# Substitutions in a minibinder against a YkgJ family protein

The target is a YkgJ family cysteine cluster protein from Novosphingobium, or possibly one domain of it: MIQTNPYEIARLAAFKGVSAAEFREHWTEGGAGTTLARTEADVCVFLGDQGCTVHPARPLVCRLYPLGRRRAGDGTEHWLRLDPHPLSAGTFGTDGTIADYVEAQGAQPFIAAADAYAEWVNVARDAMAPLPGGTAGGAAVFDLLDLDAAVAAHCAATGAEEPADPAKRLDIHLALLYAQLDKLSSQA

The starting design is a 67-residue minibinder: SNVDIKIFIDEDGIHISQSVDFDNLSDDDVEELREHYKLIRAAFGADYEDPNEEQQELLRRIEEVLQ

A model of the two together, with the target as the first chain:
Amino acid sequence: MIQTNPYEIARLAAFKGVSAAEFREHWTEGGAGTTLARTEADVCVFLGDQGCTVHPARPLVCRLYPLGRRRAGDGTEHWLRLDPHPLSAGTFGTDGTIADYVEAQGAQPFIAAADAYAEWVNVARDAMAPLPGGTAGGAAVFDLLDLDAAVAAHCAATGAEEPADPAKRLDIHLALLYAQLDKLSSQA
Amino acid sequence: SNVDIKIFIDEDGIHISQSVDFDNLSDDDVEELREHYKLIRAAFGADYEDPNEEQQELLRRIEEVLQ
Repeated sequence: MIQTNPYEIARLAAFKGVSAAEFREHWTEGGAGTTLARTEADVCVFLGDQGCTVHPARPLVCRLYPLGRRRAGDGTEHWLRLDPHPLSAGTFGTDGTIADYVEAQGAQPFIAAADAYAEWVNVARDAMAPLPGGTAGGAAVFDLLDLDAAVAAHCAATGAEEPADPAKRLDIHLALLYAQLDKLSSQA
Repeated sequence: SNVDIKIFIDEDGIHISQSVDFDNLSDDDVEELREHYKLIRAAFGADYEDPNEEQQELLRRIEEVLQ
């Protein structure tokens, strides 16, 4: 399974030339926007005969393989060597540092997004735990999990021009996600 | 409340503690469950972890309710 965060969905959707909503509908399991679709052979829908068909926009997991990266909610970072996946027979012959590998894979912006979303999820869990009976604030959280839709709505409401830079779009998205949690926390 | 779900992420992965009375959900309970479902899915996306068998069964039961 390949899990994706809202930043990764937005990057994939832009590469495919479609909206994030259209991408979620067609290329995620159940249209849920979190797990990339798989073939009947239980492999990623984007694995073609010549490798990954979305390689320039591939998610962090695909960029780091065969290295695994875990970061706990307290910020501690751990690196592991994973067993090779049979269908991902790329070459990993660098003798460089993990930092060199991260750079070669273009992984740093994806690492930053992954860490930010994981932190937000832990904060969101604490903010939602005391809420009575499925509040309307939860519905607003769902709408905000689509990065492109959230940024577009915010910029339209404030009269701001949408930035094209993915890093700036991520910054806006995270600010909106935290602002929503502040509203939910004040309800507790 | 008939819906009590807590999620946290640590170095060992994603942990879900839940107490859901699936036989006695009110309409308000269903909407609360819908919002927890979104957060659970976001957590797996954020942490890049596949749900284990117990977690998959929970998600499947929730999806049946939310149809």

The site on the target includes a helical surface bearing Tyr117, Trp120, Val121, Arg125 and Met128, the stretch from Gly133 to Leu145, the N-terminal segment, and a strand around Arg70.

All structures and binding outcomes here are computed predictions, not measurements. Each round changes the reference, meaning the best design so far, and is compared with it. Substitutions are always in the binder.

## Leu39 to Phe, Ala42 to Phe

What do two phenylalanines in the first helix do?

The modelled interaction gets stronger, and both enter the reference. The starting design has no reliable placement, but now Phe39 rests against target Met128 and Thr135, while Phe42 nestles among target Pro6, Tyr117, Trp120, Val121 and Leu145. The rings probably fill this largely nonpolar surface better, though neither can be credited alone.

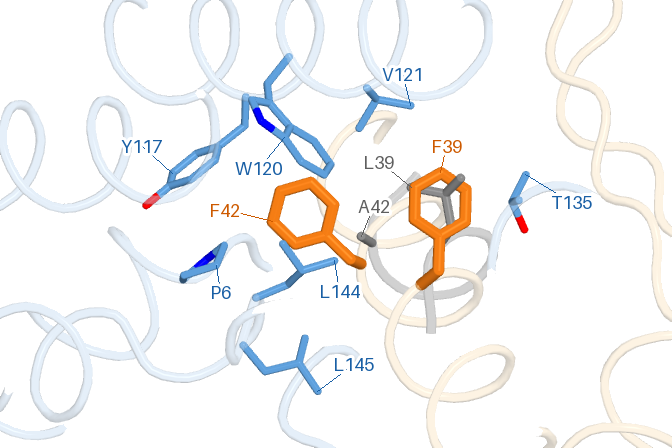
Leu39 to Phe and Ala42 to Phe, with old side chains gray, new ones orange, and target residues including Tyr117, Trp120 and Thr135 blue. Only one of the repeated predictions is pictured each time, with dashes for its possible hydrogen bonds; the text follows the consensus of the predictions, so the two can differ.

## His36 to Asn, Phe42 to Ala

How does the helix fare with two smaller side chains?

Predicted affinity falls, so the reference stands. His36 had contacted target Ala136, and Phe42 the cluster around target Trp120; the variant cannot be placed reliably. Alanine's methyl group likely leaves that cluster underfilled.

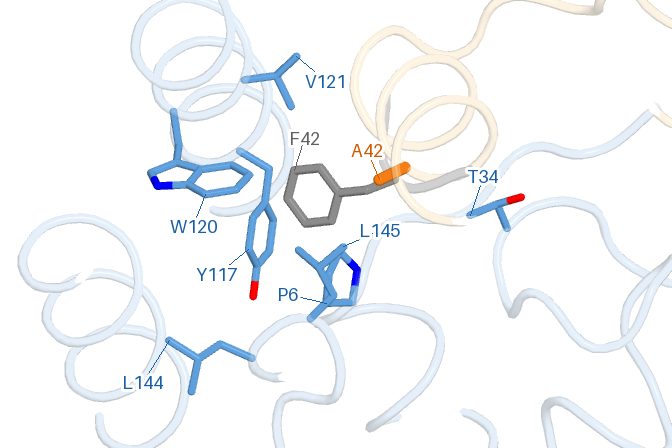
Phe42 to Ala, beside target Tyr117, Trp120 and Val121.

## Ile7 to Tyr, Glu49 to His

What about tyrosine in the first strand and histidine in a loop?

The pair ranks worse and is dropped. Ile7 only grazed target Thr135, and Glu49 target Gln3, so the old contacts do little to explain why the variant's placement becomes uncertain.

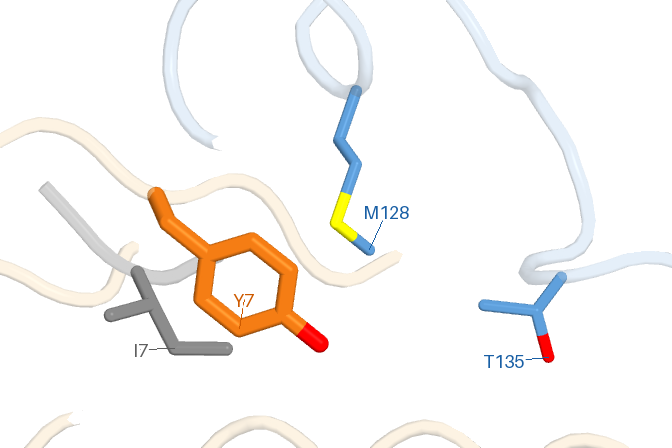
Ile7 to Tyr, with target Met128 and Thr135.

## His36 to Trp, Pro51 to Lys

How do a larger ring and a loop lysine compare with the reference?

They are strongly disfavored by the calculation and are not kept. His36 lay against target Ala136 and Pro51 against target Met1, but no clear binding mode remains. Tryptophan may fit poorly, or the loop may need proline's rigidity.

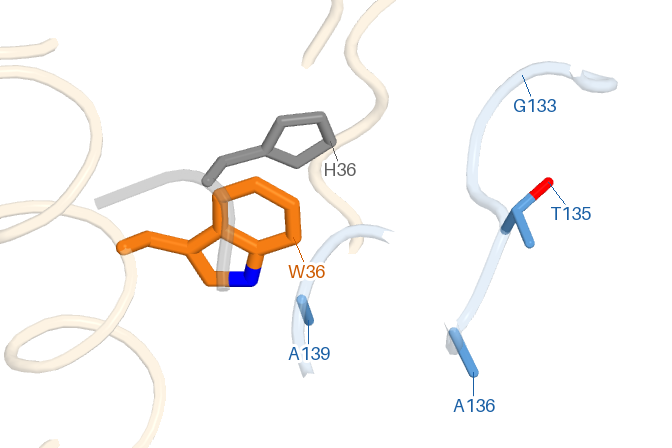
His36 to Trp, near target Gly133, Thr135 and Ala136.

## Phe39 to Gln, Asp50 to Phe

What happens when the helix gives up a ring and the loop gains one?

The modelled interaction gets much weaker, and the reference stays. Phe39 had covered target Met128 and Thr135, while Asp50 touched target Met1 and hydrogen-bonded to target Gln3. The variant has no dependable pose; polar glutamine is plausibly a poor partner for methionine.

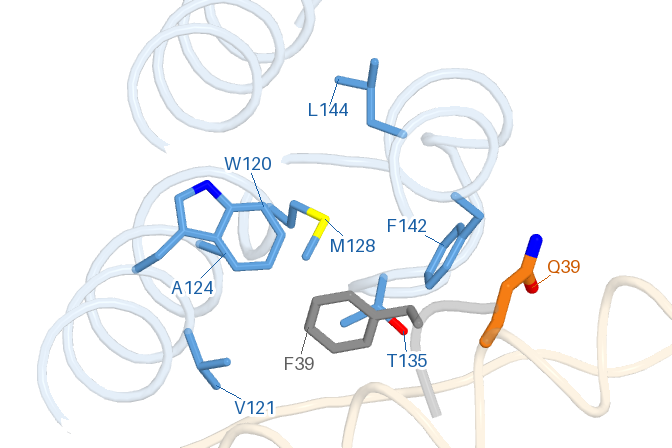
Phe39 to Gln, among target Ala124, Met128, Thr135 and Phe142.

## Ile7 to Phe, Phe42 to Ala

And if phenylalanine moves from the helix to the strand?

Predicted affinity falls sharply, and neither change is kept. The model cannot settle on a complex. Ile7 merely brushed target Thr135, and a ring there apparently cannot replace the packing of Phe42 around target Tyr117 and Trp120.

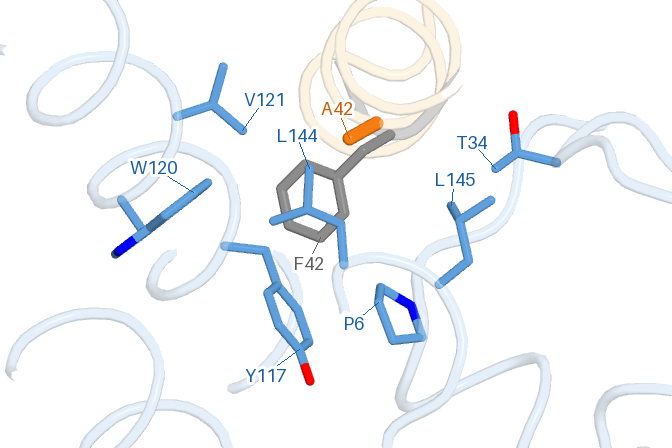
Phe42 to Ala, with target Pro6, Tyr117, Trp120 and Leu145.

## Arg41 to Val, Ala46 to Tyr

What comes of shortening one helix side chain and enlarging another?

This variant ranks far worse and is set aside, its placement unresolved. Arg41 had leaned on target Ala32 and Thr34 and hydrogen-bonded to target Thr35, a bond valine's side chain cannot make. Ala46 sat against target Tyr117, where a ring may lack room.

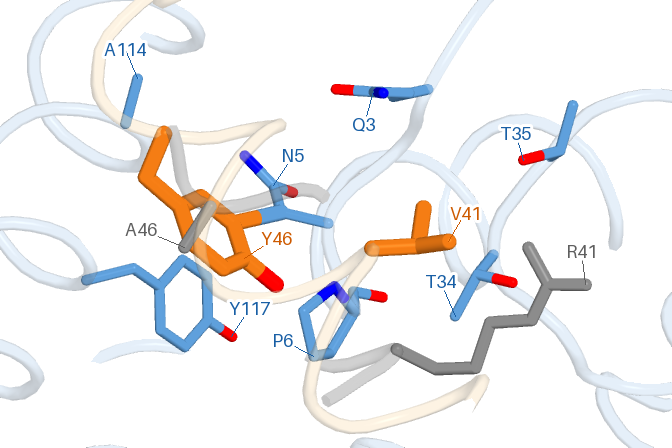
Arg41 to Val and Ala46 to Tyr, with target Thr34, Thr35 and Tyr117.

## Asp50 to His, Pro51 to Val

How does the loop respond to two adjacent substitutions?

They are predicted to be very harmful, leaving the reference unchanged. Both original residues touched target Met1, and Asp50 hydrogen-bonded to target Gln3. Losing proline may reshape the loop, but there is no trustworthy pose to show it.

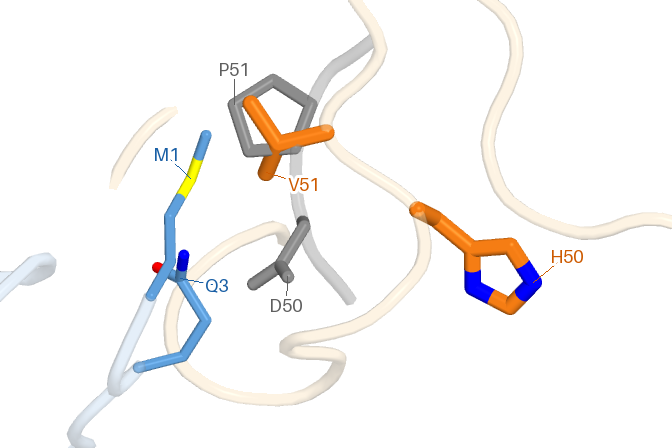
Asp50 to His and Pro51 to Val, laid onto the reference pose beside target Met1 and Gln3.

## Phe39 to Asp, Phe44 to His

What if two helix phenylalanines become polar?

Predicted affinity falls steeply, and the pair is discarded. Phe44 scarcely reached target Gln3, whereas Phe39 pressed on target Met128 and Thr135. The new arrangement is uncertain, but the cost of burying aspartate's charge is a likely contributor.

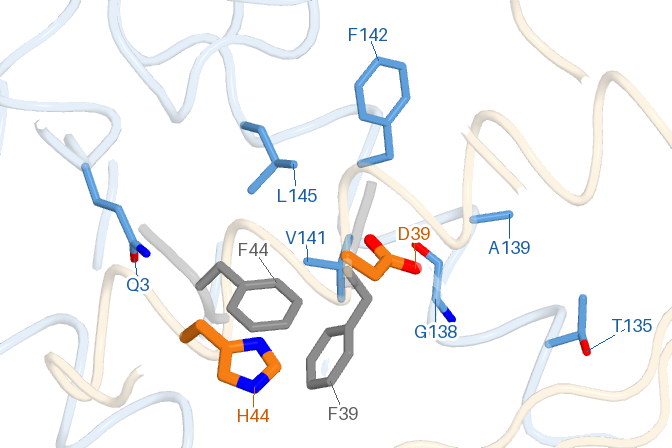
Phe39 to Asp and Phe44 to His, with target Gln3, Thr135 and Phe142.

## Ile5 to Asn, Ala46 to Leu

Where do a polar strand residue and a bulkier helix residue lead?

The design ranks far worse, so the reference holds. Ile5 hardly met target Gly133, and Ala46 abutted target Tyr117; the variant finds no convincing pose. Leucine, like tyrosine, may crowd position 46, while asparagine could destabilize the binder's strand.

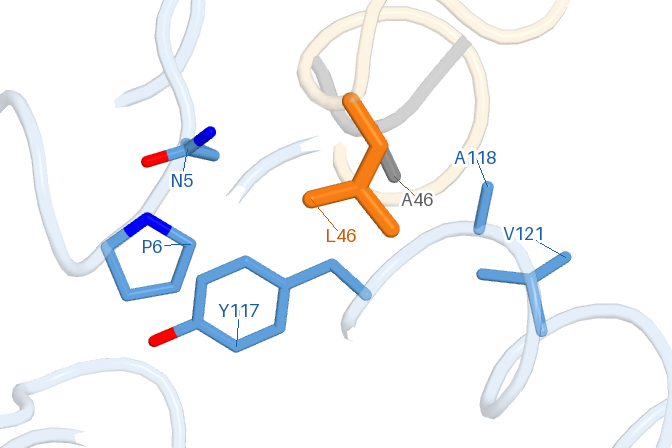
Ala46 to Leu, near target Tyr117, Ala118 and Val121.

## Ile7 to Phe, Glu49 to Asp

What is the effect of an aromatic strand residue with a shorter loop acid?

The modelled interaction gets weaker, and both are left behind. The binder's placement again becomes unclear, which the faint original contacts with target Thr135 and Gln3 do not explain.

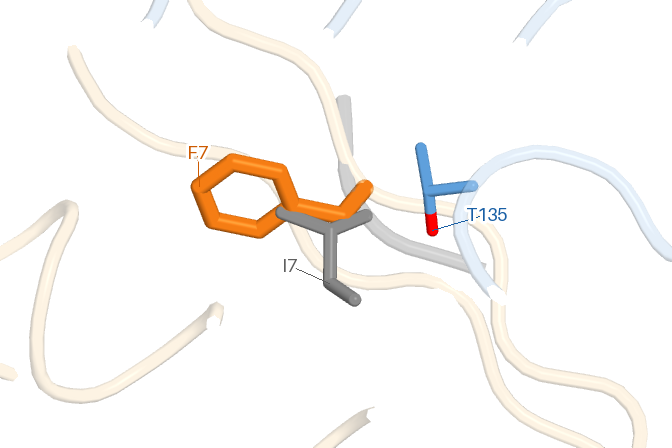
Ile7 to Phe, beside target Thr135.

## Asp47 to Tyr, Tyr48 to Lys

How do tyrosine and lysine fare where the first helix ends?

Predicted affinity rises greatly, making this the reference. Asp47 only skimmed target Ala118; Tyr47 hydrogen-bonds to that residue's backbone and lies against both it and target Val121. Lys48 gives up Tyr48's hydrogen bonds to target Asn5 and Glu8 and its contact with target Ala114. It retains packing with target Gln3, Leu60 and Val61, bonds to the Gln3 backbone, and forms a salt bridge with target Glu8.

Elsewhere, the backbones of binder Glu11 and Asp12 gain hydrogen bonds to target Arg70, and binder Glu32 meets target Ala136. Added packing and charge pairing may both contribute.

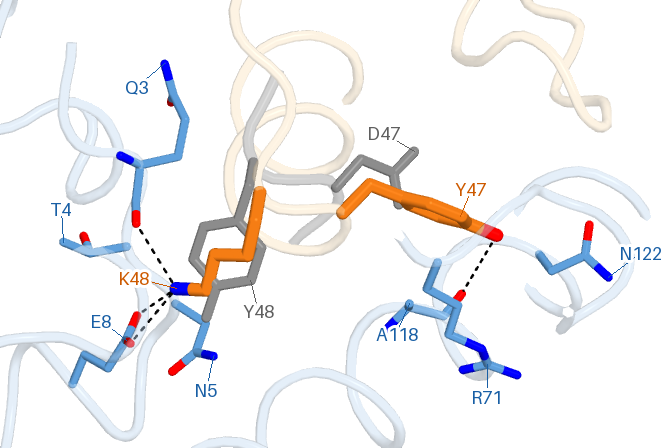
Asp47 to Tyr and Tyr48 to Lys, with target Gln3, Glu8 and Ala118.

## Phe8 to Asp, Asp50 to Asn

What follows from adding a charge to the strand and removing one from the loop?

The combination is favored by the calculation and carried forward. Binder Phe8 made little contact with target Arg125, whereas aspartate forms a salt bridge with it. Asn50 preserves the contacts with target Met1 and Gln3, so the new charge pair is the likelier cause, although it is not tested alone.

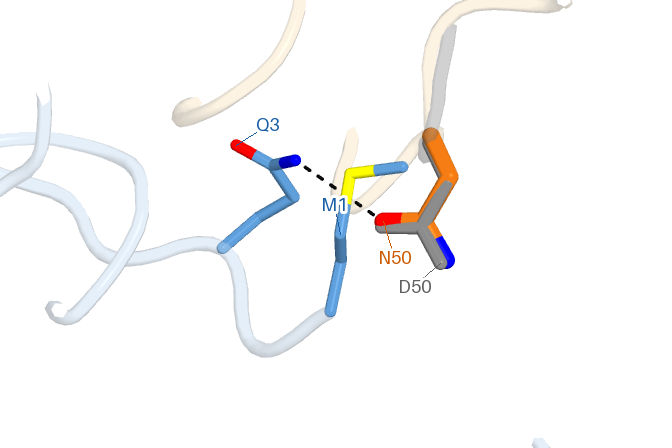
Asp50 to Asn, beside target Met1 and Gln3.

## His36 to Trp, Glu63 to Gln

How does tryptophan do in this background, alongside glutamine in the second helix?

The variant ranks worse and is not adopted. His36 had hydrogen-bonded to target Thr135 and the Gly133 backbone while touching target Thr135 and Ala136; Trp36 holds no consistent contact. Position 63 still just grazes target Gly30.

Binder Ile7 shifts from target Thr135 to Arg125, and binder Glu35 gains contacts with target Gly138 and Ala139. However, binder Ile9 loses its backbone bond to target Arg125, and binder Glu32 leaves target Ala136. Histidine's compact, polar ring seems to suit this spot better.

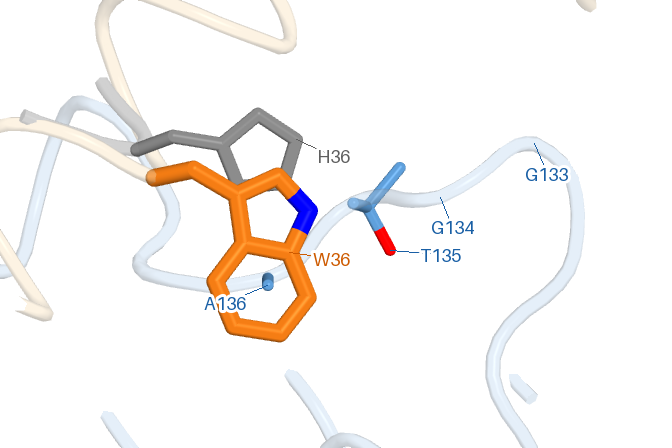
His36 to Trp, with target Gly133, Gly134, Thr135 and Ala136.

## Glu35 to Gly, Asn50 to Ile

What results from glycine in the helix and isoleucine in the loop?

Together they are predicted to be helpful and join the reference. Glu35 had rested on target Ala136 and Ala139, which glycine only brushes. Ile50 stays against target Met1 without the hydrogen bond to target Gln3.

Meanwhile, binder Phe39 gains target Ala124, binder Phe42 gains target Phe142, and binder His36 moves a hydrogen bond from the backbone of target Gly133 to that of Ala136. Removing glutamate's side chain may let the helix settle closer.

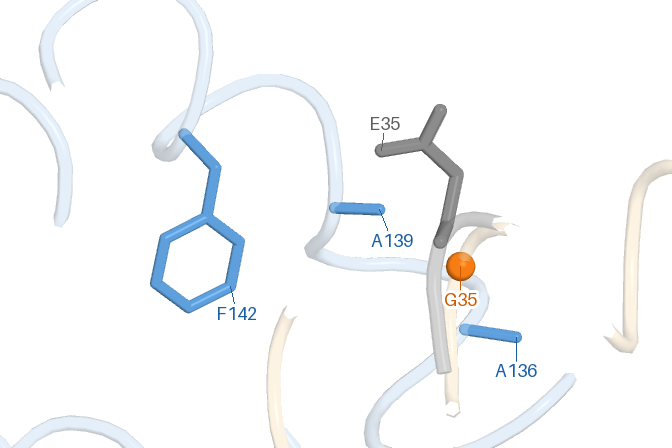
Glu35 to Gly, near target Ala136, Ala139 and Phe142.

## What does this target want from a binder?

The best design overall, which ranks far better than the start, is: SNVDIKIDIDEDGIHISQSVDFDNLSDDDVEELRGHYKFIRFAFGAYKEIPNEEQQELLRRIEEVLQ

It carries Asp8, Gly35, Phe39, Phe42, Tyr47, Lys48 and Ile50.

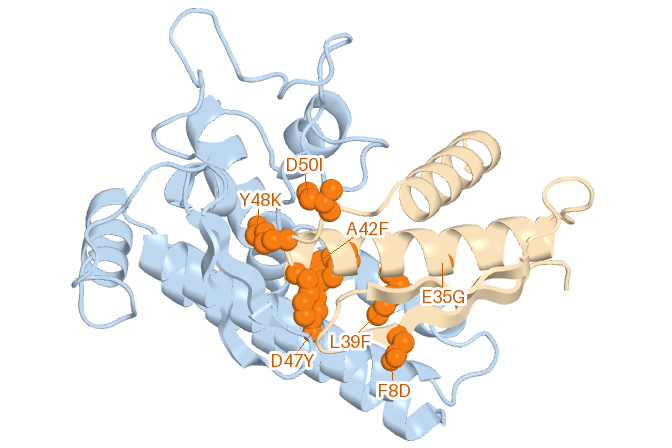
The whole final complex, with the target pale blue, the binder pale orange, and side chains that differ from the start as orange spheres.

The predictions favor an aromatic face on the binder's first helix: Phe39 against target Met128 and Phe142, Phe42 in the cluster around target Trp120, and Tyr47 at target Ala118. Beside these, they favor hydrogen-bonding His36 and Arg41 and a small Ala46. Around that core, they favor complementary charges, with binder Lys48 facing target Glu8 and binder Asp8 facing target Arg125. The backbone of binder residues 9 to 12 adds hydrogen bonds to target Arg125, Gly73 and Arg70, while binder Ile50 and Pro51 cover target Met1. Position 50 appears not to need a charge.

The calculation disfavors variants with a polar residue at 39, alanine at 42, bulk at 46 or a ring at 7, and those replacing His36, Arg41, Glu49 or Pro51. Because every round pairs two substitutions, these preferences at single positions remain inferences.